Antibody variants against the zinc-binding domain of a primase-helicase

The surface covered by this antibody Fv lay on the zinc-binding domain of a primase-helicase. It comprised two strands with the short turn between them and, further along the chain, a loop leading into a helix.

Target sequence: MKPMMGSNGLLECHKCGSLDVYACVKGSAWIIECNDCGKKGGEYLRLCTAVRSWNTRGGQLYTVEDYKHDALERKHGL

Starting antibody: VH: QVQLQESGPGLVKPSQTLSLTCSFSGFSLSALGIAVGWIRQPSGKGLEWLAMIGGSDYEQYNPSLKSRLTISKDTSKNQVSLKITSVTAADTAVYFCARVYDDYFDYWGQGTLVTVSS VL: DIQMTQSTSSLSASVGDRVTITCRASQRIDGLLAWYQQKPGKAVKLLIYYADKLQSGVPSRFSGSGSGTDYTLTISSLQQEDFATYFCQQYFGNLPTFGQGTKLEIK

Backbone model:
Amino acid sequence: MKPMMGSNGLLECHKCGSLDVYACVKGSAWIIECNDCGKKGGEYLRLCTAVRSWNTRGGQLYTVEDYKHDALERKHGL
Amino acid sequence: QVQLQESGPGLVKPSQTLSLTCSFSGFSLSALGIAVGWIRQPSGKGLEWLAMIGGSDYEQYNPSLKSRLTISKDTSKNQVSLKITSVTAADTAVYFCARVYDDYFDYWGQGTLVTVSS
Amino acid sequence: DIQMTQSTSSLSASVGDRVTITCRASQRIDGLLAWYQQKPGKAVKLLIYYADKLQSGVPSRFSGSGSGTDYTLTISSLQQEDFATYFCQQYFGNLPTFGQGTKLEIK
């Protein structure tokens, strides 16, 4: 089953499924973090790498483009 | 002015631990996107990235070597250190430290030769 | 790992020549590529970052281009001091990897 993606382009938390997920700076690096359960992604020097790592599940990268179709399907009751 | 300089033992015996120190100036490890990395080059061969360390808890290791590598920092001395355990002749190389910016290496030291020999 | 291939290990040229050095990635790297110059006994020098951005203090005869998997470094009019080994490096992934190098020699 395809994970949900928030309007900020970050997938739902792997641990708890929350969409309350955000990027923050820790020292010299970026981390993606779940605000609800505290799950953290890895640390990366570039934000785009942190996002790609968080949005990869089972070796598959999920992008914002992958979800244009889903938004239309959900609006129409799928 | 960004500067980095390596220091190392020159000669290490097989099975011992190789310790290297990078002394740097002109930047802070805590700045966003900044780290210090280690790269090595065996004679007549290409470059191999080993590890890098930045602000807070940021450290990364080459996974093929991770079990033998420890990178550390002393921010009060502007120094980064690398240890490589259980060395063999394959670890003979010139060792460079470099400033990492957004995962590329914009300033390098001159390198230090380490030879692993009985 | 993203592997970087420089298919030419050595290249001979004369002062004044236009030289191109190529680098190929095993997957798309979206222009996240750097070029380095190495001379014996000297610190390695960054020339190009983001595939086509010239590092401060690097002569304008150096330029970079490419996209996807295929990238080039061009020296528009070779000078005596440009005889060196040139490496590419990708930083699209979280593990930096280098090409094996191309040595530019006097013809």
């Amino acid at each position: 089953m395809k994970p949900m993606m928030g309007s900020n382009g970050l997938l739902e938390c792997h641990k708890c499924g929350s969409l309350d997920v955000y990027a923050c700076v820790k020292g010299s690096a970026w981390i993606i973090e779940c605000n609800d359960c505290g799950k953290k992604g890895g640390e990366y020097l570039r934000l785009c790498t942190a996002v790609r790592s968080w949005n990869t599940r089972g070796g598959q990268l999920y992008t914002v483009e992958d979800y244009k179709h889903d938004a239309l399907e959900r609006k129409h009751g799928l | 002015q960004v500067q980095l300089q390596e220091s190392g033992p020159g000669l290490v015996k097989p099975s011992q631990t190789l310790s290297l120190t990078c002394s740097f100036s002109g930047f802070s490890l805590s700045a966003l996107g900044i780290a210090v990395g280690w790269i090595r080059q065996p004679s007549g061969k290409g470059l191999e990235w080993l590890a890098m360390i930045g602000g807070s808890d940021y450290e990364q290791y080459n996974p093929s070597l991770k079990s033998r590598l420890t990178i550390s920092k002393d921010t009060s001395k502007n120094q980064v250190s690398l240890k490589i355990t259980s060395v063999t002749a394959a670890d003979t190389a010139v060792y460079f430290c470099a400033r990492v910016y957004d995962d590329y290496f914009d300033y390098w030291g001159q390198g230090t030769l380490v030879t692993v020999s009985s | 790992d993203i592997q970087m291939t420089q298919s030419t290990s050595s290249l001979s040229a004369s002062v004044g020549d236009r030289v191109t050095i190529t680098c190929r990635a095993s997957q798309r790297i979206d222009g996240l590529l750097a070029w380095y110059q190495q001379k014996p006994g000297k610190a390695v020098k960054l020339l190009i970052y983001y595939a086509d951005k010239l590092q401060s203090g690097v002569p304008s005869r150096f330029s970079g281009s490419g996209s996807g998997t295929d990238y080039t470094l061009t020296i528009s009019s070779l000078q005596q001091e440009d005889f060196a080994t040139y490496f590419c490096q990708q930083y699209f992934g979280n593990l930096p990897t280098f090409g094996q190098g191309t040595k530019l020699e006097i013809k």

All structures and outcomes were computed, so the effects on binding, however reasonable they seem, remain unmeasured predictions. Antibody residues are marked HC (heavy chain) or LC (light chain) and are numbered sequentially along each chain.

1. The first round tested HC G55H, in CDR-H2, and the variant ranked below the starting design. Neither antibody could be placed reliably on the target, so contacts could not explain the difference. The loop may have needed glycine's small size or flexibility. The starting design remained the current lead.

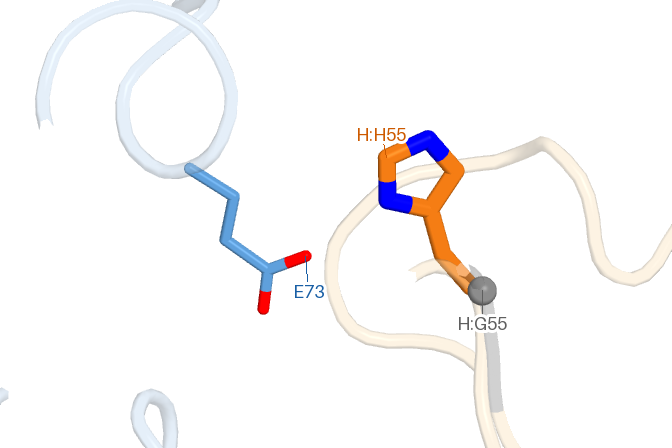
HC G55H near target Glu73, with the old binder laid onto the new pose, the old residue in gray, the new in orange and the target's in blue. Each close-up shows one of several predicted models, with close polar atoms joined by dashes; the text goes by what most predictions agree on, which may be fewer bonds.

2. HC D102N, in CDR-H3, scored above the starting design and became the current lead. The antibody now took a defined pose, with HC Asn102 resting against target Arg46. Asparagine kept aspartate's size but dropped its negative charge. Charge attraction alone would have favored aspartate beside an arginine, so the neutral amide presumably suited the local hydrogen bonding or burial better.

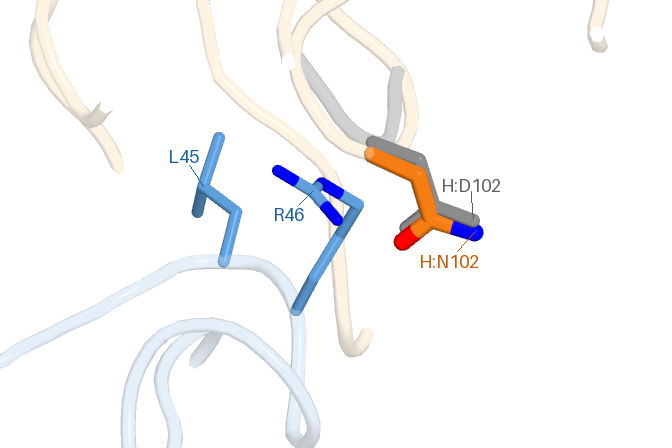
HC D102N with target Leu45 and Arg46.

3. HC I34D, in CDR-H1, was strongly disfavored by the calculation and was dropped. HC Ile34 had made a backbone hydrogen bond to target Ser28, whereas the variant had no dependable placement. Replacing a hydrophobic side chain with a charged one may have disturbed the loop that presented this bond.

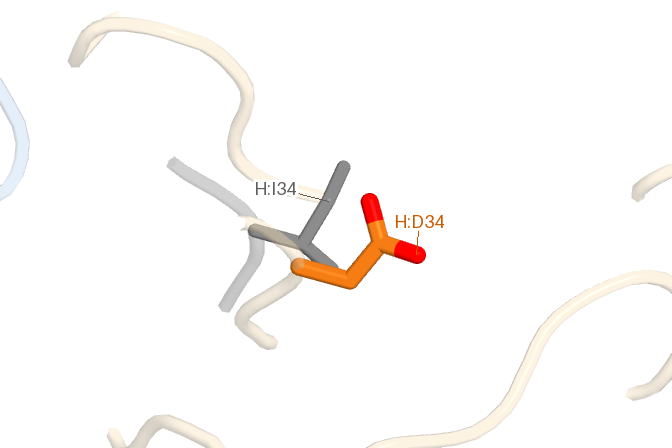
HC I34D, laid onto the earlier design's pose.

4. With LC L32Y, in CDR-L1, the antibody was more likely to bind, by the model, and the mutation was kept. LC Leu32 had only grazed target Arg46, but tyrosine lay against both Arg46 and Cys48. Elsewhere, LC Gly93 gained a backbone hydrogen bond to target Arg46, while HC Val100 lost its packing against target Leu45. The larger ring probably filled space that leucine could not reach.

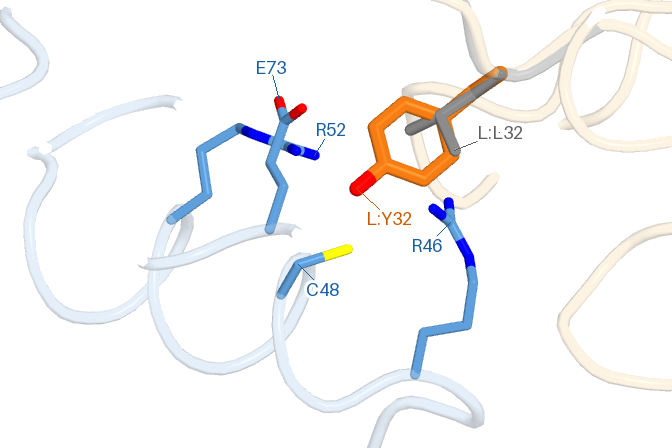
LC L32Y with target Arg46, Cys48, Arg52 and Glu73, the old binder laid onto the new pose.

5. HC N102F ranked far lower than the current lead, so asparagine stayed. Phenylalanine still lay against target Arg46 and also reached Glu73, but the backbone hydrogen bond that HC Asn102 had been making to Arg46 disappeared, and the pose shifted. Together with round 2, this suggested that the position suited a compact, neutral, polar residue.

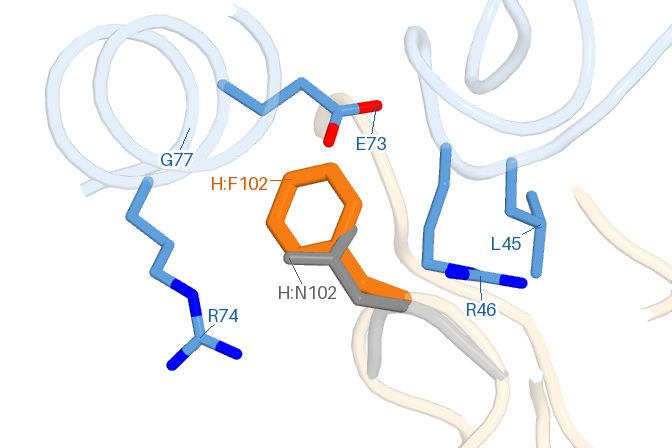
HC N102F with target Leu45, Arg46 and Glu73, the old binder laid onto the new pose.

6. HC L32H, in CDR-H1, scored below the current lead and was set aside. HC Leu32 had nestled against target Val25, Ala29 and Trp30. Histidine retained Val25 and Trp30 and added a hydrogen bond to the tryptophan, but lost Ala29. On this hydrophobic patch, a polar bond apparently did not make up for leucine's nonpolar fit.

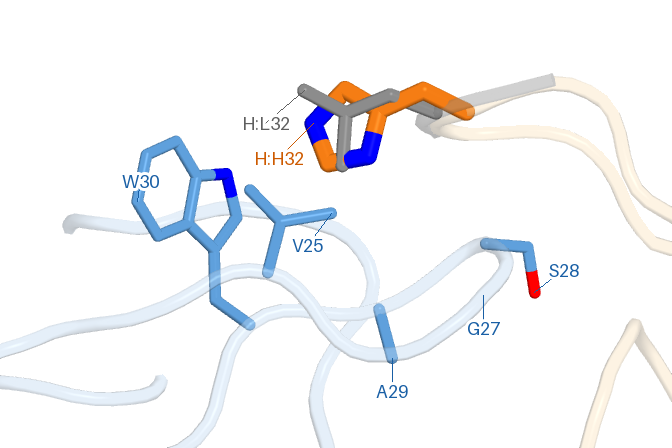
HC L32H with target Val25, Ala29 and Trp30.

7. HC S56Y, in CDR-H2, was favored by the calculation and joined the current lead. HC Ser56 had brushed target Lys26 and Gly27, and tyrosine made only glancing contact with Gly27. These contacts did not account for the gain.

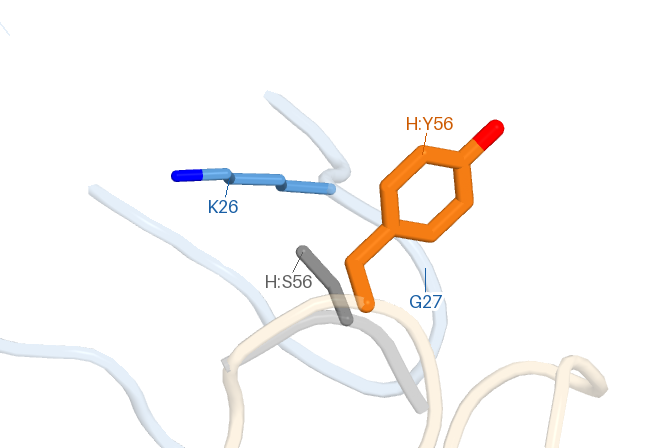
HC S56Y with target Lys26 and Gly27.

8. HC S30D, in CDR-H1, ranked about level with the current lead and was not adopted. Serine and aspartate both skimmed target Gly27 and Ser28. So marginal a contact with an uncharged turn probably gave the new charge little to help or hinder.

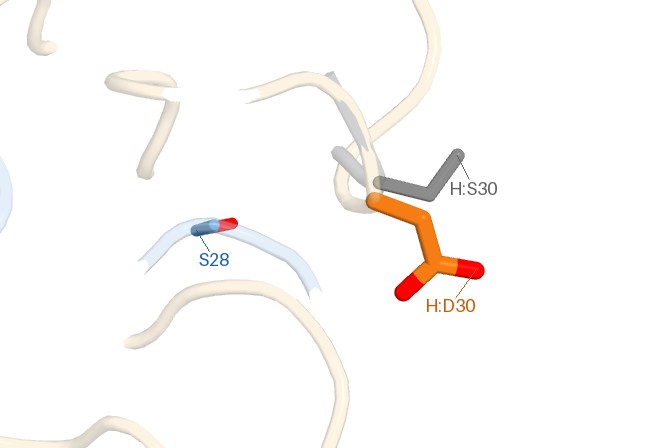
HC S30D with target Ser28.

9. LC Y32R made the antibody far less likely to bind, by the model, and tyrosine was retained. LC Tyr32 had been seated against target Cys48, but with arginine no trustworthy pose emerged. The mutation removed the ring and brought positive charge near target Arg46 and Arg52, where repulsion was plausible. Of the three residues tried here, the aromatic one fared best.

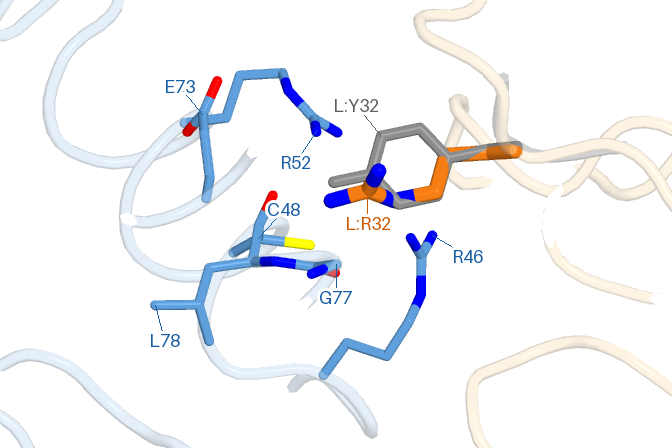
LC Y32R, laid onto the earlier design's pose, with target Arg46, Cys48 and Arg52.

10. LC Y91H, in CDR-L3, ranked worse and was discarded. Histidine preserved the backbone hydrogen bond to target Arg46 but lost the packing that LC Tyr91 had provided against that residue. A tyrosine ring can make favorable cation–π contact with arginine, and the smaller imidazole was probably a poorer partner.

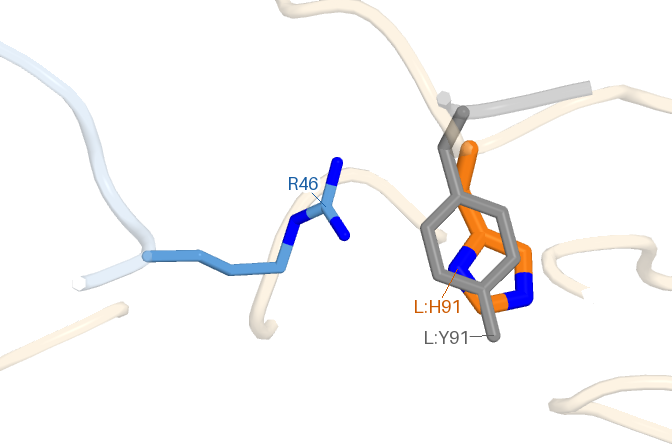
LC Y91H with target Arg46.

11. HC L32R was disfavored by the calculation, leaving the current lead unchanged. Arginine lay against target Val25 and Trp30, just as leucine did in the current lead, so the contact partners alone did not explain the drop. As with histidine in round 6, a polar side chain seemed less suited to this nonpolar surface.

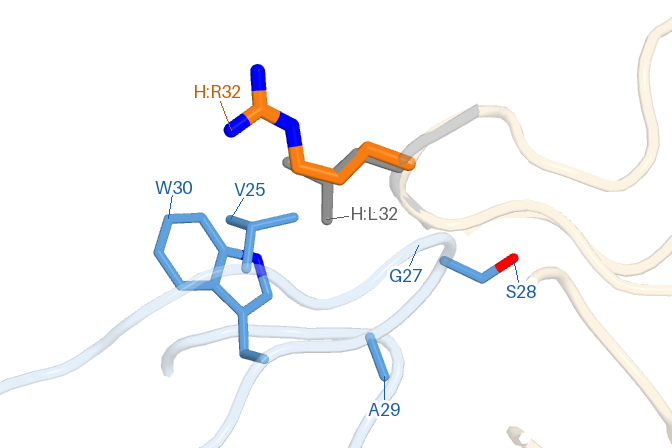
HC L32R with target Val25, Ala29 and Trp30.

12. LC F92E, in CDR-L3, scored far below the current lead and was rejected. LC Phe92 had made backbone hydrogen bonds to target Arg46 and Arg52 and had leaned against Arg52. Glutamate might have seemed a natural partner for these arginines, yet the variant could not be positioned with confidence. The ring's packing, or its support of the loop's shape, probably mattered more than complementary charge.

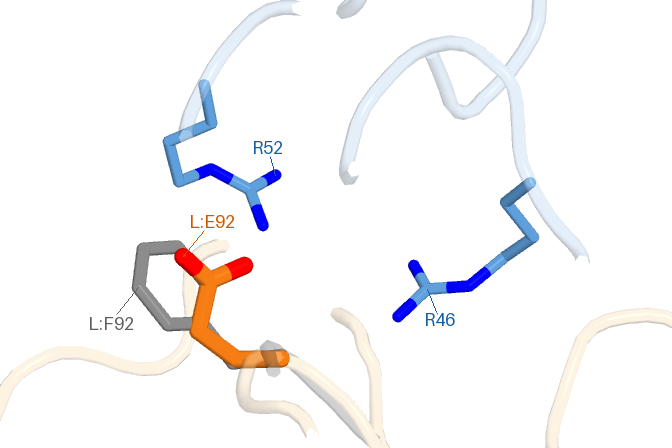
LC F92E, laid onto the earlier design's pose, with target Arg46 and Arg52.

13. LC F92D also ranked far worse, and phenylalanine stayed. The contacts with target Arg46 and Arg52 again gave way to an uncertain pose. Acids of two lengths had now fared alike, which pointed to the lost ring or the added charge rather than to side-chain reach.

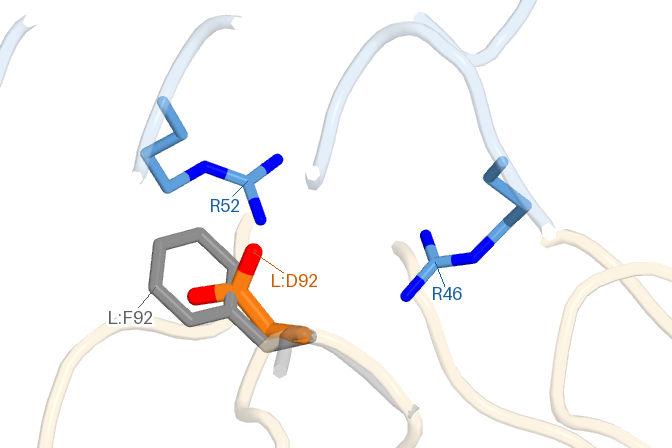
LC F92D, laid onto the earlier design's pose, with target Arg46 and Arg52.

14. With HC Y58I, in CDR-H2, binding became much less likely, by the model, and the mutation was not kept. HC Tyr58 had lain across target Glu43 and Leu45, whereas the variant lacked a reliable pose. Isoleucine is hydrophobic but shorter and branched, and it probably could not replace the broad, flat ring.

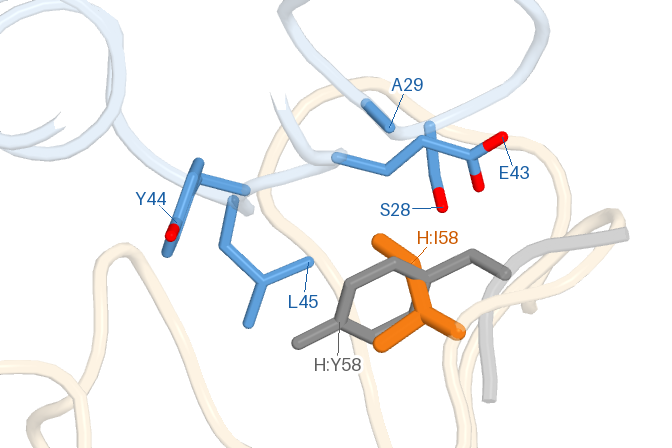
HC Y58I, laid onto the earlier design's pose, with target Glu43, Tyr44 and Leu45.

15. LC Y50F, in CDR-L2, scored about the same as the current lead, which kept its tyrosine. Neither residue touched the target consistently, so the hydroxyl group appeared to contribute little to the interface.

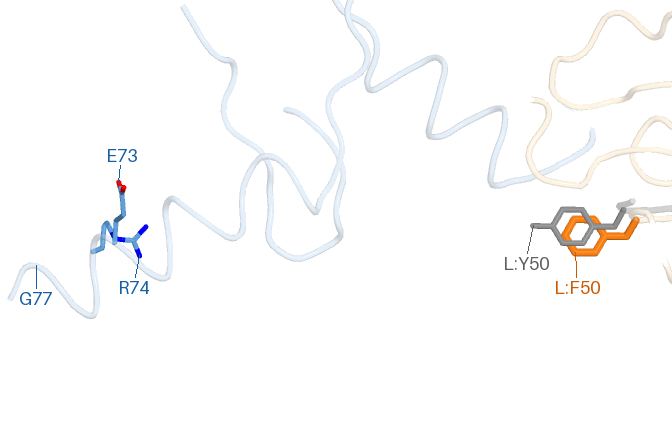
LC Y50F with target Glu73, Arg74 and Gly77.

The best design of the series was the lead from round 7, carrying HC D102N + HC S56Y + LC L32Y. It ranked far higher than the starting antibody, and its interface was predicted with moderate confidence.

Final antibody: VH: QVQLQESGPGLVKPSQTLSLTCSFSGFSLSALGIAVGWIRQPSGKGLEWLAMIGGYDYEQYNPSLKSRLTISKDTSKNQVSLKITSVTAADTAVYFCARVYNDYFDYWGQGTLVTVSS VL: DIQMTQSTSSLSASVGDRVTITCRASQRIDGYLAWYQQKPGKAVKLLIYYADKLQSGVPSRFSGSGSGTDYTLTISSLQQEDFATYFCQQYFGNLPTFGQGTKLEIK

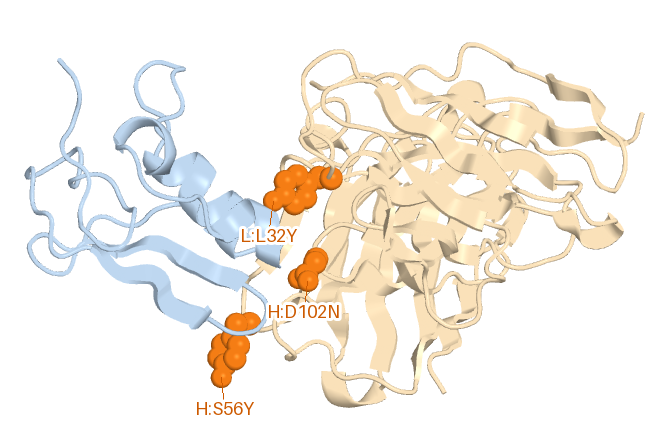
The final complex, with the target in pale blue, the antibody in pale orange and the side chains that differ from the start as orange spheres.

Overall, the predictions favored a binder that held both target segments. At the turn, HC Leu29, Ala31, Gly33, Ile34 and Gly55 made backbone hydrogen bonds with target Ser28. HC Leu32 covered target Val25 and Trp30, and HC Asp57 formed a salt bridge with target Lys26, although it also lay near the like-charged Glu43. In the other segment, HC Tyr58, Val100 and Asp103 met target Leu45, and LC Asn94 met target Tyr44. Target Arg46 was held by a salt bridge with HC Asp103 and by backbone hydrogen bonds with HC Asn102 and LC Tyr91, Phe92 and Gly93.

The favored side chains were aromatic at LC 32, LC 91, LC 92 and HC 58, nonpolar at HC 32 and HC 34, and a small neutral amide at HC 102. Glycine at HC 55 and tyrosine at HC 56 were also preferred, for less clear reasons. The predictions argued against polar residues on the hydrophobic patch, an acid at HC 34, a bulky ring at HC 102, and trading LC Tyr32 or Phe92 for a charged residue, even where the charge looked complementary.